Engineer: The target is a NUDIX domain-containing protein from Burkholderia, with this sequence: MKERATVLCRRGDRILLVARLNARWVLPGGTPRPGESLRDAARRELLEETGLACGNARYLFRIAGAHKVHHVFLAEIDPDAIARPMSEIAHCAWIDRESVGSLHCSRPTPLVVELAFDWLRQPRLVPGVIDHDVFADIAA

The starting minibinder is: MSRAEKMAAHVIRIMRKMLKIAKKSGEMSPKDFQRAVDLYNELKRLFRRGEVTEEKIGKIWDEFLRIVMDEN

Modelled complex:
Amino acid sequence: MKERATVLCRRGDRILLVARLNARWVLPGGTPRPGESLRDAARRELLEETGLACGNARYLFRIAGAHKVHHVFLAEIDPDAIARPMSEIAHCAWIDRESVGSLHCSRPTPLVVELAFDWLRQPRLVPGVIDHDVFADIAA
Amino acid sequence: MSRAEKMAAHVIRIMRKMLKIAKKSGEMSPKDFQRAVDLYNELKRLFRRGEVTEEKIGKIWDEFLRIVMDEN
């Protein structure tokens, strides 16, 4: 099963999404390089795709579909920083949580966004989530 | 409420939202969508009967995610 570092950048109820030219909207992120931790991959992918420097990337949870595991990190971003499309990314946008379902997103993207907001509200009530941050220790 | 009951109530609410998103996207086959709905309804029945456990919730949630997150 493939592992992905998936990055949530939040400003209130807005979330940062990115898209390659003519492609579906996704959360920033990617596969870790050989020897790279998931946390470092999250920070690197965010910087490469959007130019945003992450002060801290806090592990939230993992979510596994049939073929891929998303390791979701909350990125701490300067509130005044400007995201811009970089590398292979053609578009960056801050999207209201309620509007994510109206965008042409990858299948997991709106689901991960909804789970992430629910997690930030009540992190201890979802199966497979524990009271302490054991996945952050593993992913670091 | 017990820890399991609080967890079930929370998961039921999340599953409902995820089903709305999945229906709107139209990307799931009707058969897979109905299987996801059946899991949601099963968890609701267990909750109403006071029969939820963390183990049962986890099994239902894991299968639900396998169906809705990626194509099988």
């Amino acid at each position: 099963m493939k592992e992905r570092a998936t990055v949530l950048c939040r400003r209130g109820d807005r979330i940062l999404l990115v898209a390659r030219l003519n492609a579906r909207w996704v959360l920033p992120g990617g596969t870790p390089r050989p020897g790279e931790s998931l946390r470092d991959a999250a920070r690197r992918e965010l910087l490469e795709e959007t130019g945003l420097a992450c002060g801290n990337a806090r592990y939230l949870f993992r979510i596994a579909g049939a073929h891929k595991v998303h390791h979701v990190f909350l990125a701490e971003i300067d509130p005044d920083a400007i995201a811009r499309p970089m590398s292979e990314i053609a578009h960056c946008a801050w999207i209201d949580r309620e509007s994510v379902g109206s965008l042409h997103c990858s299948r997991p993207t709106p689901l991960v966004v909804e789970l992430a907001f629910d997690w930030l509200r009540q992190p201890r009530l979802v199966p497979g989530v524990i009271d302490h941050d054991v996945f952050a220790d593993i992913a670091a | 409420m017990s820890r399991a009951e609080k967890m079930a109530a929370h998961v039921i609410r999340i599953m409902r939202k995820m089903l709305k998103i999945a229906k709107k996207s139209g990307e799931m086959s009707p058969k897979d969508f109905q299987r996801a709905v059946d899991l949601y309804n099963e968890l609701k029945r267990l909750f109403r009967r006071g029969e939820v456990t963390e183990e049962k919730i986890g099994k239902i949630w894991d299968e639900f995610l396998r169906i809705v997150m990626d194509e099988n």

Analyst: All structures and binding effects here are computed rather than measured, and may be mistaken.

Engineer: True or false: K6->R in the binder's first helix, with D70->I in its tail, would cost it some binding.

Analyst: True, binding is predicted to drop. Binder D70 rests against target G65 and A66 and hydrogen-bonds to the backbone of A66, H67 and K68. Isoleucine's side chain cannot accept hydrogen bonds and lies against target R107 instead, while binder R6 only grazes target L125. The lost bonds are the likelier cause, though the substitutions come together. The starting design remains the reference.

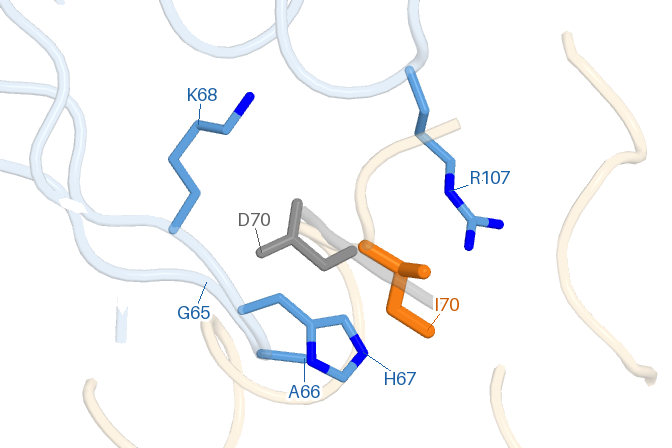
D70->I beside target G65, A66, H67, K68 and R107, with the old side chain gray, the new one orange and target residues blue. Dashes in these pictures mark polar contacts in a single prediction; some don't hold up in repeat predictions, and the text doesn't count them.

Engineer: Does M69->Q, in the binder's third helix, represent an improvement in binding?

Analyst: No, a large predicted regression, so the reference stands. Binder M69 nestles among target I63, G65, P108 and L111. Glutamine has similar reach but ends in a polar amide, which probably suits this nonpolar patch poorly. The candidate cannot be placed reliably on the target, so its new contacts are unknown.

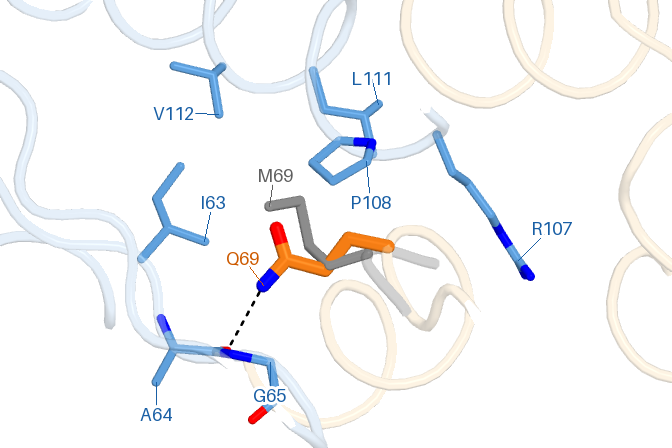
M69->Q with target I63, G65, P108 and L111.

Engineer: Does the candidate with M18->F, in the first helix, hold the target more tightly?

Analyst: Seemingly not; its modelled grip stays similar. Binder M18 touches target L111, and the larger ring reaches P110 as well. The pose shifts: binder D32 gains a salt bridge to target R107, while binder I21 leaves target L111 and E114. Gains and losses may cancel, and the substitution is not kept.

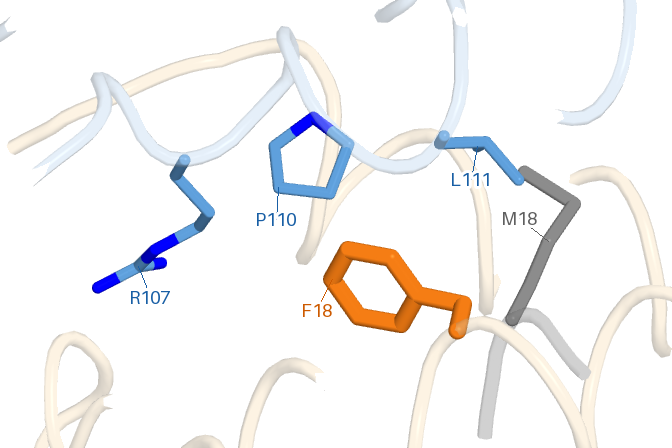
M18->F with target R107, P110 and L111.

Engineer: Would K6->W, also in the first helix, be preferred over the reference for engaging the target?

Analyst: No, the reference is predicted to bind better and stays. Binder K6 has no lasting contact, whereas tryptophan lies against target R124 and L125. Binder R13 also loses its close approach to the like-charged target R121. Both changes look helpful, so the contacts do not explain the decline.

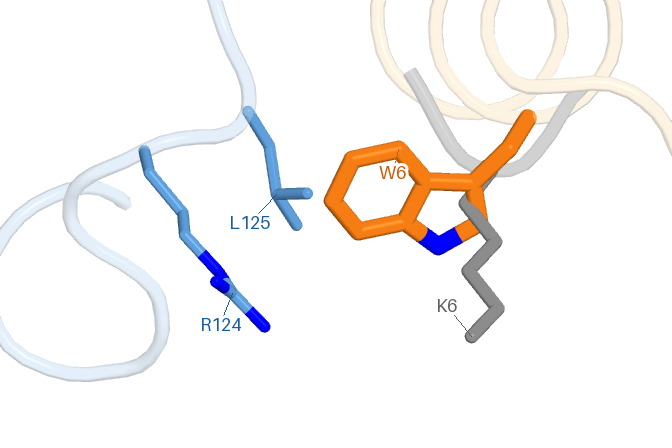
K6->W with target R124 and L125.

Engineer: Do G58->A and D62->S, both in the third helix, make this a better or a worse binder?

Analyst: A worse binder, by prediction, and neither is kept. Binder G58 only brushes target P127, and A58, D62 and S62 make no stable contact. Binder M69 loses its contact with target G65, but the cause of the decline is unclear.

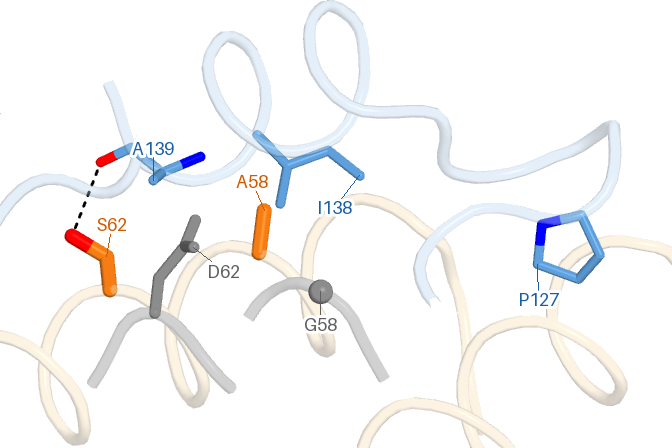
G58->A and D62->S with target P127, I138 and A139.

Engineer: True or false: I21->L in the first helix, with E71->W in the tail, would cost some binding.

Analyst: True, and the predicted loss is large, so both are dropped. Like isoleucine, binder L21 touches target P110 and L111, but it trades E114 for G101. Binder W71 leans on target R107 and lacks the backbone hydrogen bond E71 makes to target H67. Binder I67 and V68 also lose their backbone bonds to target R107. The bulky ring may unsettle this end of the binder, though either substitution could be responsible.

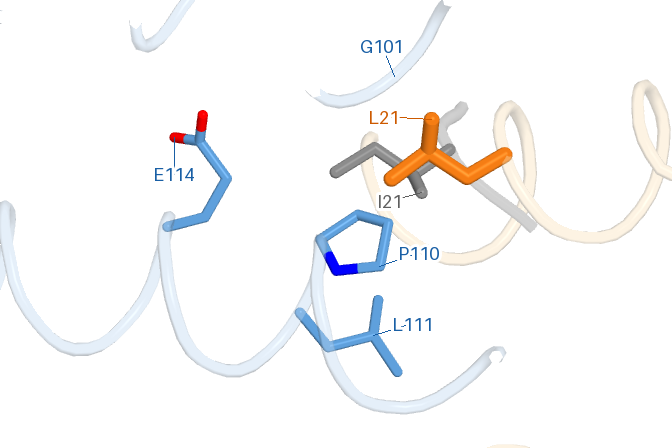
I21->L with target G101, P110, L111 and E114.

Engineer: Is E71->D, in the tail, an improvement in binding?

Analyst: Yes, a predicted improvement. Binder D71 keeps the backbone hydrogen bond to target H67 and adds a salt bridge with target R107. Aspartate carries the same charge on a side chain one carbon shorter, which plausibly places it better against the arginine. This candidate becomes the reference.

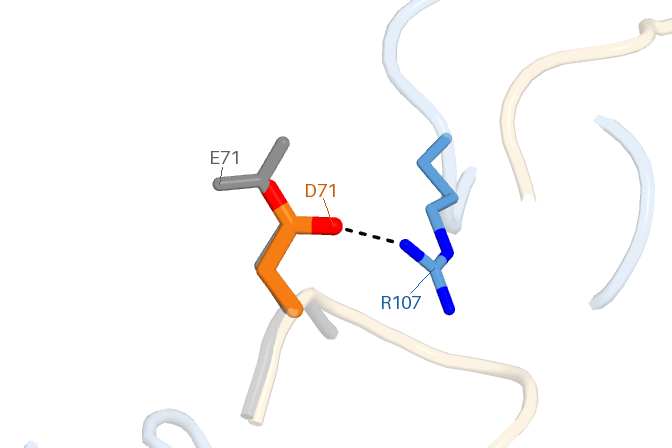
E71->D with target R107.

Engineer: Does E27->S, in the loop after the first helix, tighten the binder's hold?

Analyst: Seemingly not; its computed grip loosens, and the reference stays. Binder E27 forms a salt bridge with target R24. Neutral serine gives that up and makes a backbone hydrogen bond to target R107. The pose shifts, with binder H10 and I14 leaving target D118, and binder W61 leaving target L115. In this setting, the new bond apparently does not make up for the losses.

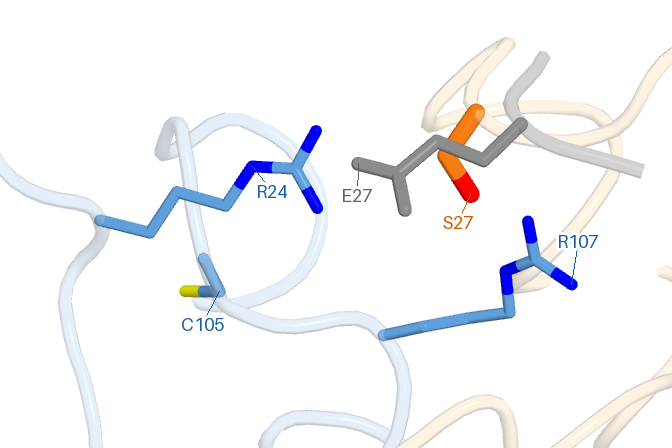
E27->S with target R24, C105 and R107.

Engineer: Would the candidate with K24->H, late in the first helix, be preferred over the reference?

Analyst: No, the reference is expected to bind better and is retained. Binder K24 skims target G101, and histidine, shorter and mostly uncharged, only skims G101 and S102. The tail gains contacts, but binder I21 comes away from target L111 and E114, so the cost may be indirect.

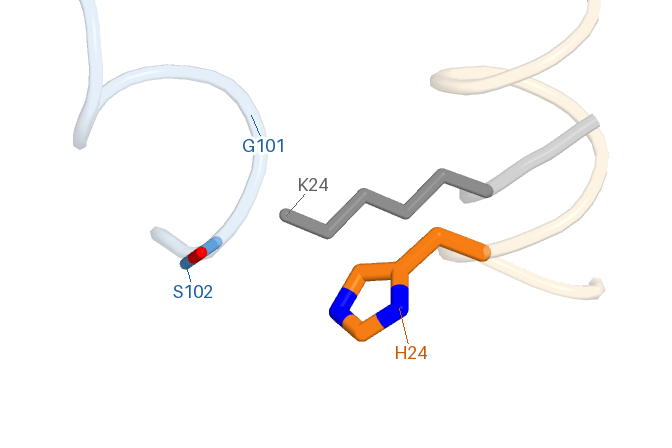
K24->H with target G101 and S102.

Engineer: Is the binder better or worse with E27->D in the loop and M69->Y in the third helix?

Analyst: Far worse, as modelled, so neither carries forward. Binder D27 preserves the salt bridge to target R24. Binder Y69 keeps methionine's partners and also reaches target H70 and V112, but the binder moves, and its first helix loses packing on target E114 and D118. A rigid ring may fit this patch less well than flexible methionine, although its effect is not isolated.

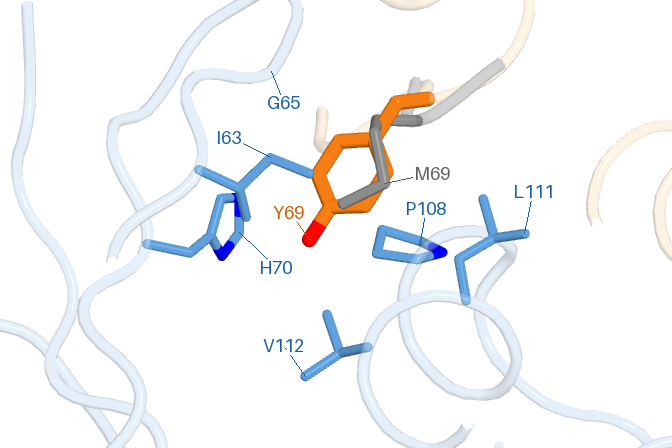
M69->Y with target I63, G65, H70, P108, L111 and V112.

Engineer: True or false: R3->E in the first helix and G58->F in the third would cost some binding.

Analyst: True, predicted binding falls, and the reference is unchanged. Binder position 3 has no stable contact with either charge, while F58 gains packing on target P127. Elsewhere, binder K17 loses its salt bridge to target E114, and binder D70 loses its hold on target A66. Those losses may outweigh the added packing, but neither substitution can be singled out.

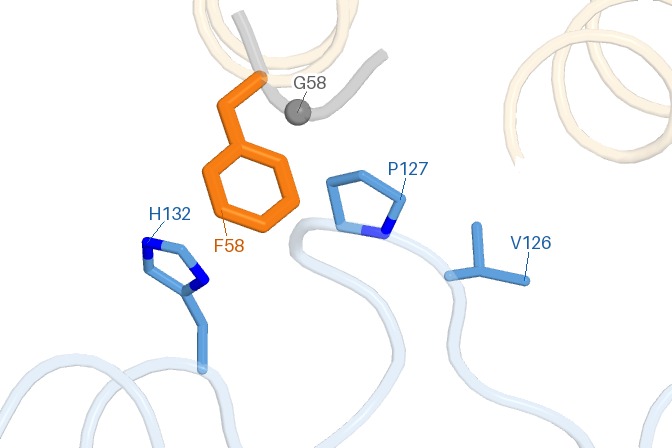
G58->F with target V126, P127 and H132.

Engineer: Do M7->L in the first helix and M28->F in the following loop improve binding?

Analyst: No, the prediction is a regression, and both are set aside. Binder M7 sits against target P127, whereas L7 meets I130 and V134 in a shifted pose. Binder F28 packs against target R107, which methionine only grazes. Meanwhile binder H10 and I14 lose target D118, and binder W61 loses target L115, so the move may cost more than it gains.

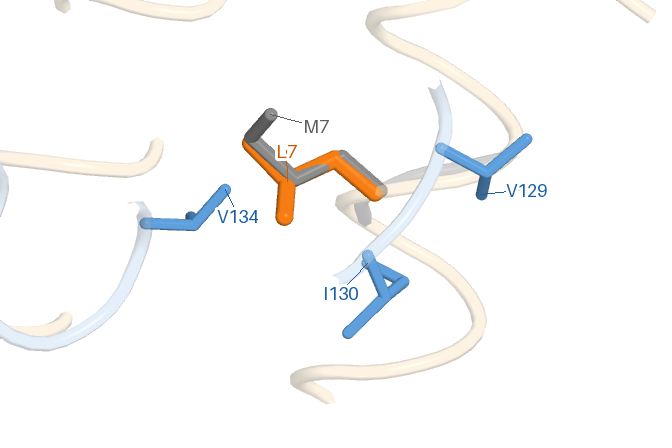
M7->L, with the old binder laid onto the new pose, beside target V129, I130 and V134.

Engineer: Does the candidate with H10->D in the first helix and V68->W in the third hold on more tightly?

Analyst: Seemingly not; its predicted grip loosens greatly, so the reference stays. Binder H10 hydrogen-bonds to target D118 and Q122. Aspartate, which D118 would tend to repel, pairs with target R124 instead. Binder W68 touches target R107 and L111 but lacks valine's backbone bond to R107. The pose shifts, and either the new charge or the added bulk could be to blame.

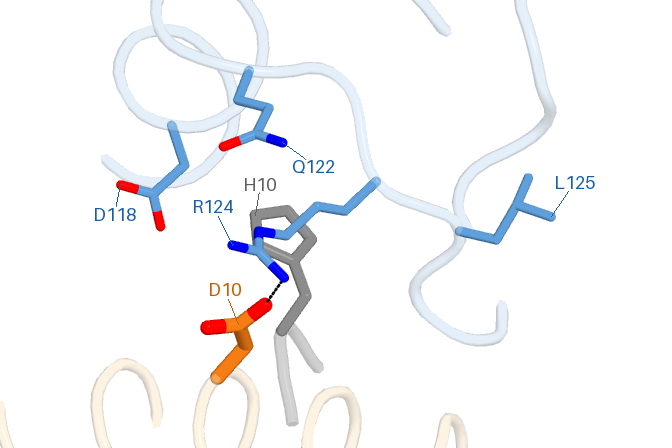
H10->D with target D118, Q122, R124 and L125.

Engineer: Would M7->F in the first helix, with D70->S in the tail, be preferred over the reference?

Analyst: No, the reference is predicted to bind far better and remains. The binder moves, and its F7 meets target F135 in place of P127. Binder S70 only brushes target A66, R107 and P108, without the hydrogen bonds D70 makes to A66, H67 and R107. Both candidates replacing D70 fare worse, suggesting that its carboxylate suits the target's loop backbone, though each carries a second substitution.

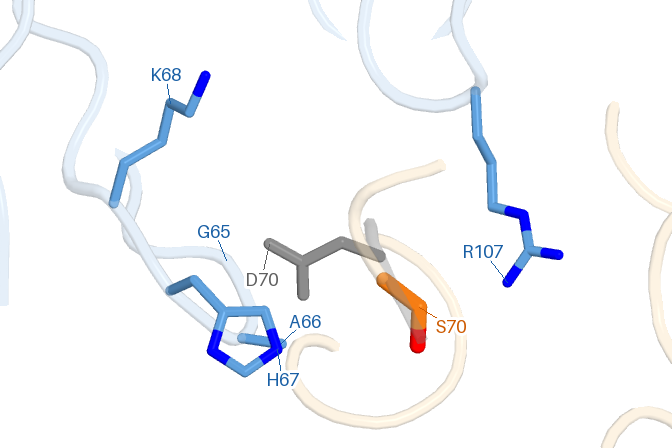
D70->S with target G65, A66, H67, K68 and R107.

Engineer: Do I21->T in the first helix and E27->F in the loop give a better or a worse binder?

Analyst: A worse one in the predictions, and neither is kept. Binder T21, smaller and more polar than isoleucine, retains target P110 and L111 but loses E114. Binder F27 exchanges the salt bridge with target R24 for packing on R107 and L111. Binder W61 also leaves target L115. Reduced packing and the lost charge pair may both contribute.

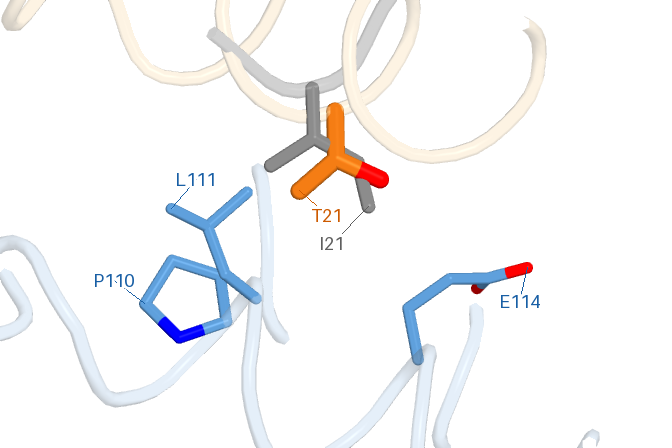
I21->T with target P110, L111 and E114.

Engineer: True or false: M18->L in the first helix and R35->K in the second would cost some binding.

Analyst: False; the candidate is predicted to gain binding and becomes the reference, with both substitutions. Binder M18 touches only target L111, while L18 also reaches E114 and L115. Binder E27 adds packing on target R107, and binder position 35 has no stable contact before or after. Branched leucine fitting the target helix more snugly is a plausible reason, but no candidate separates it from R35->K.

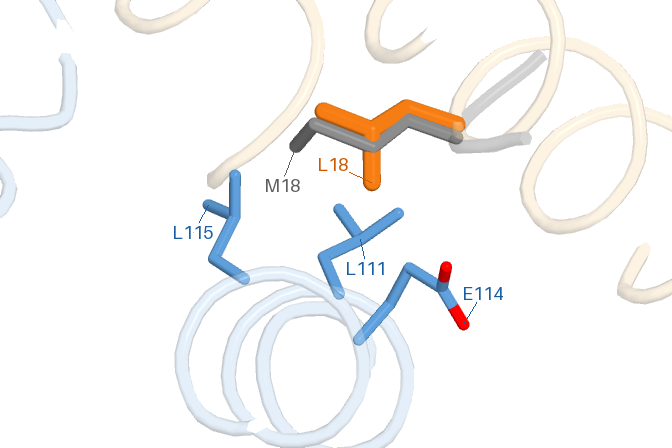
M18->L with target L111, E114 and L115.

Engineer: Does A22->L in the first helix, together with E27->S in the loop, represent an improvement?

Analyst: Yes, a computed improvement, and this is the new reference. Binder A22 has no lasting contact, but the longer leucine reaches target R107 and L111. Binder S27 gives up the salt bridge to target R24 and hydrogen-bonds to R107 through both backbone and side chain. Binder M28 and D71 also pack against R107, and D71 now pairs with target R24, although binder V68 and D71 lose backbone bonds.

Serine alone is predicted to hurt in the earlier reference, so context seems to matter. Here L22 may help enclose R107 while D71 takes over R24, but this candidate also inherits M18->L and R35->K, and A22->L never appears alone.

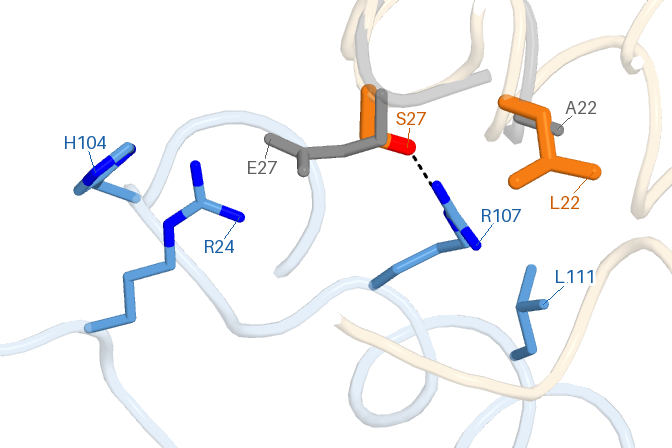
E27->S and A22->L with target R24, H104, R107 and L111.

Engineer: Do K6->Q and R13->Y, both in the first helix, give a tighter hold?

Analyst: Seemingly not; the predicted grip stays similar, and the reference is kept. Binder position 6 has no stable contact either way. Binder R13 forms a salt bridge with target D118, whereas tyrosine only skims D118 and R121. That bridge therefore appears dispensable here.

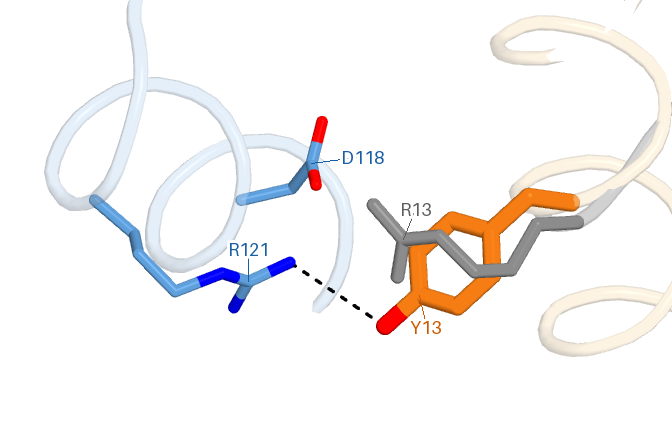
R13->Y with target D118 and R121.

Engineer: Which design comes out best overall?

Analyst: The one carrying M18->L, A22->L, E27->S, R35->K and E71->D. It is predicted to bind far better than the start, and its interface is modelled with confidence. Its sequence is: MSRAEKMAAHVIRIMRKLLKILKKSGSMSPKDFQKAVDLYNELKRLFRRGEVTEEKIGKIWDEFLRIVMDDN

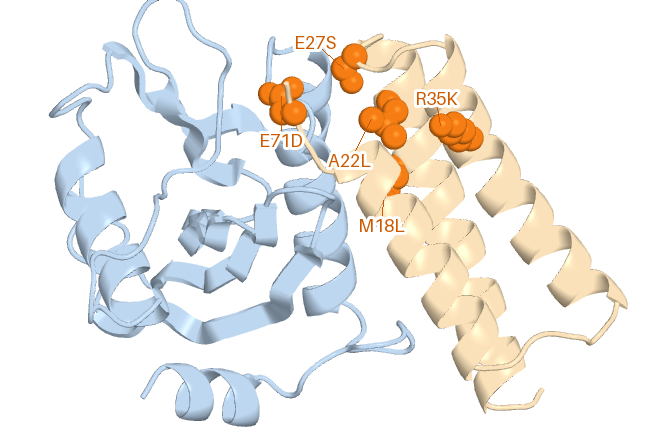
The whole final complex, with the target pale blue, the binder pale orange and side chains that differ from the start as orange spheres.

Engineer: What does this target want from a binder?

Analyst: The predictions favor moderately sized nonpolar side chains around target L111, supplied by binder L18, I21, L22, V68 and M69. Beside them, binder W61 covers target L115 and binder L65 covers target I63. The clearest case is methionine at binder position 69, where glutamine alone brings a large predicted loss.

Around that core, they favor well-placed polar groups: aspartate at binder position 70 for the backbone of target A66 and H67, and aspartate at 71 for target R107 or R24. Serine at binder position 27 bonds to target R107, but is favored only in the design that also has L18 and L22. Along the target helix, binder H10 offers a hydrogen bond to target D118, and binder K17 a positive charge to target E114.

They disfavor a polar amide at binder position 69 and tryptophan at 6. On the weaker evidence of paired substitutions, they also disfavor replacing D70, an acid at 10, and large rings at 68, 69 or 71. Candidates that add contacts toward the target's C-terminal end, from R124 onward, fare worse, so extra contact alone is a poor guide to predicted binding.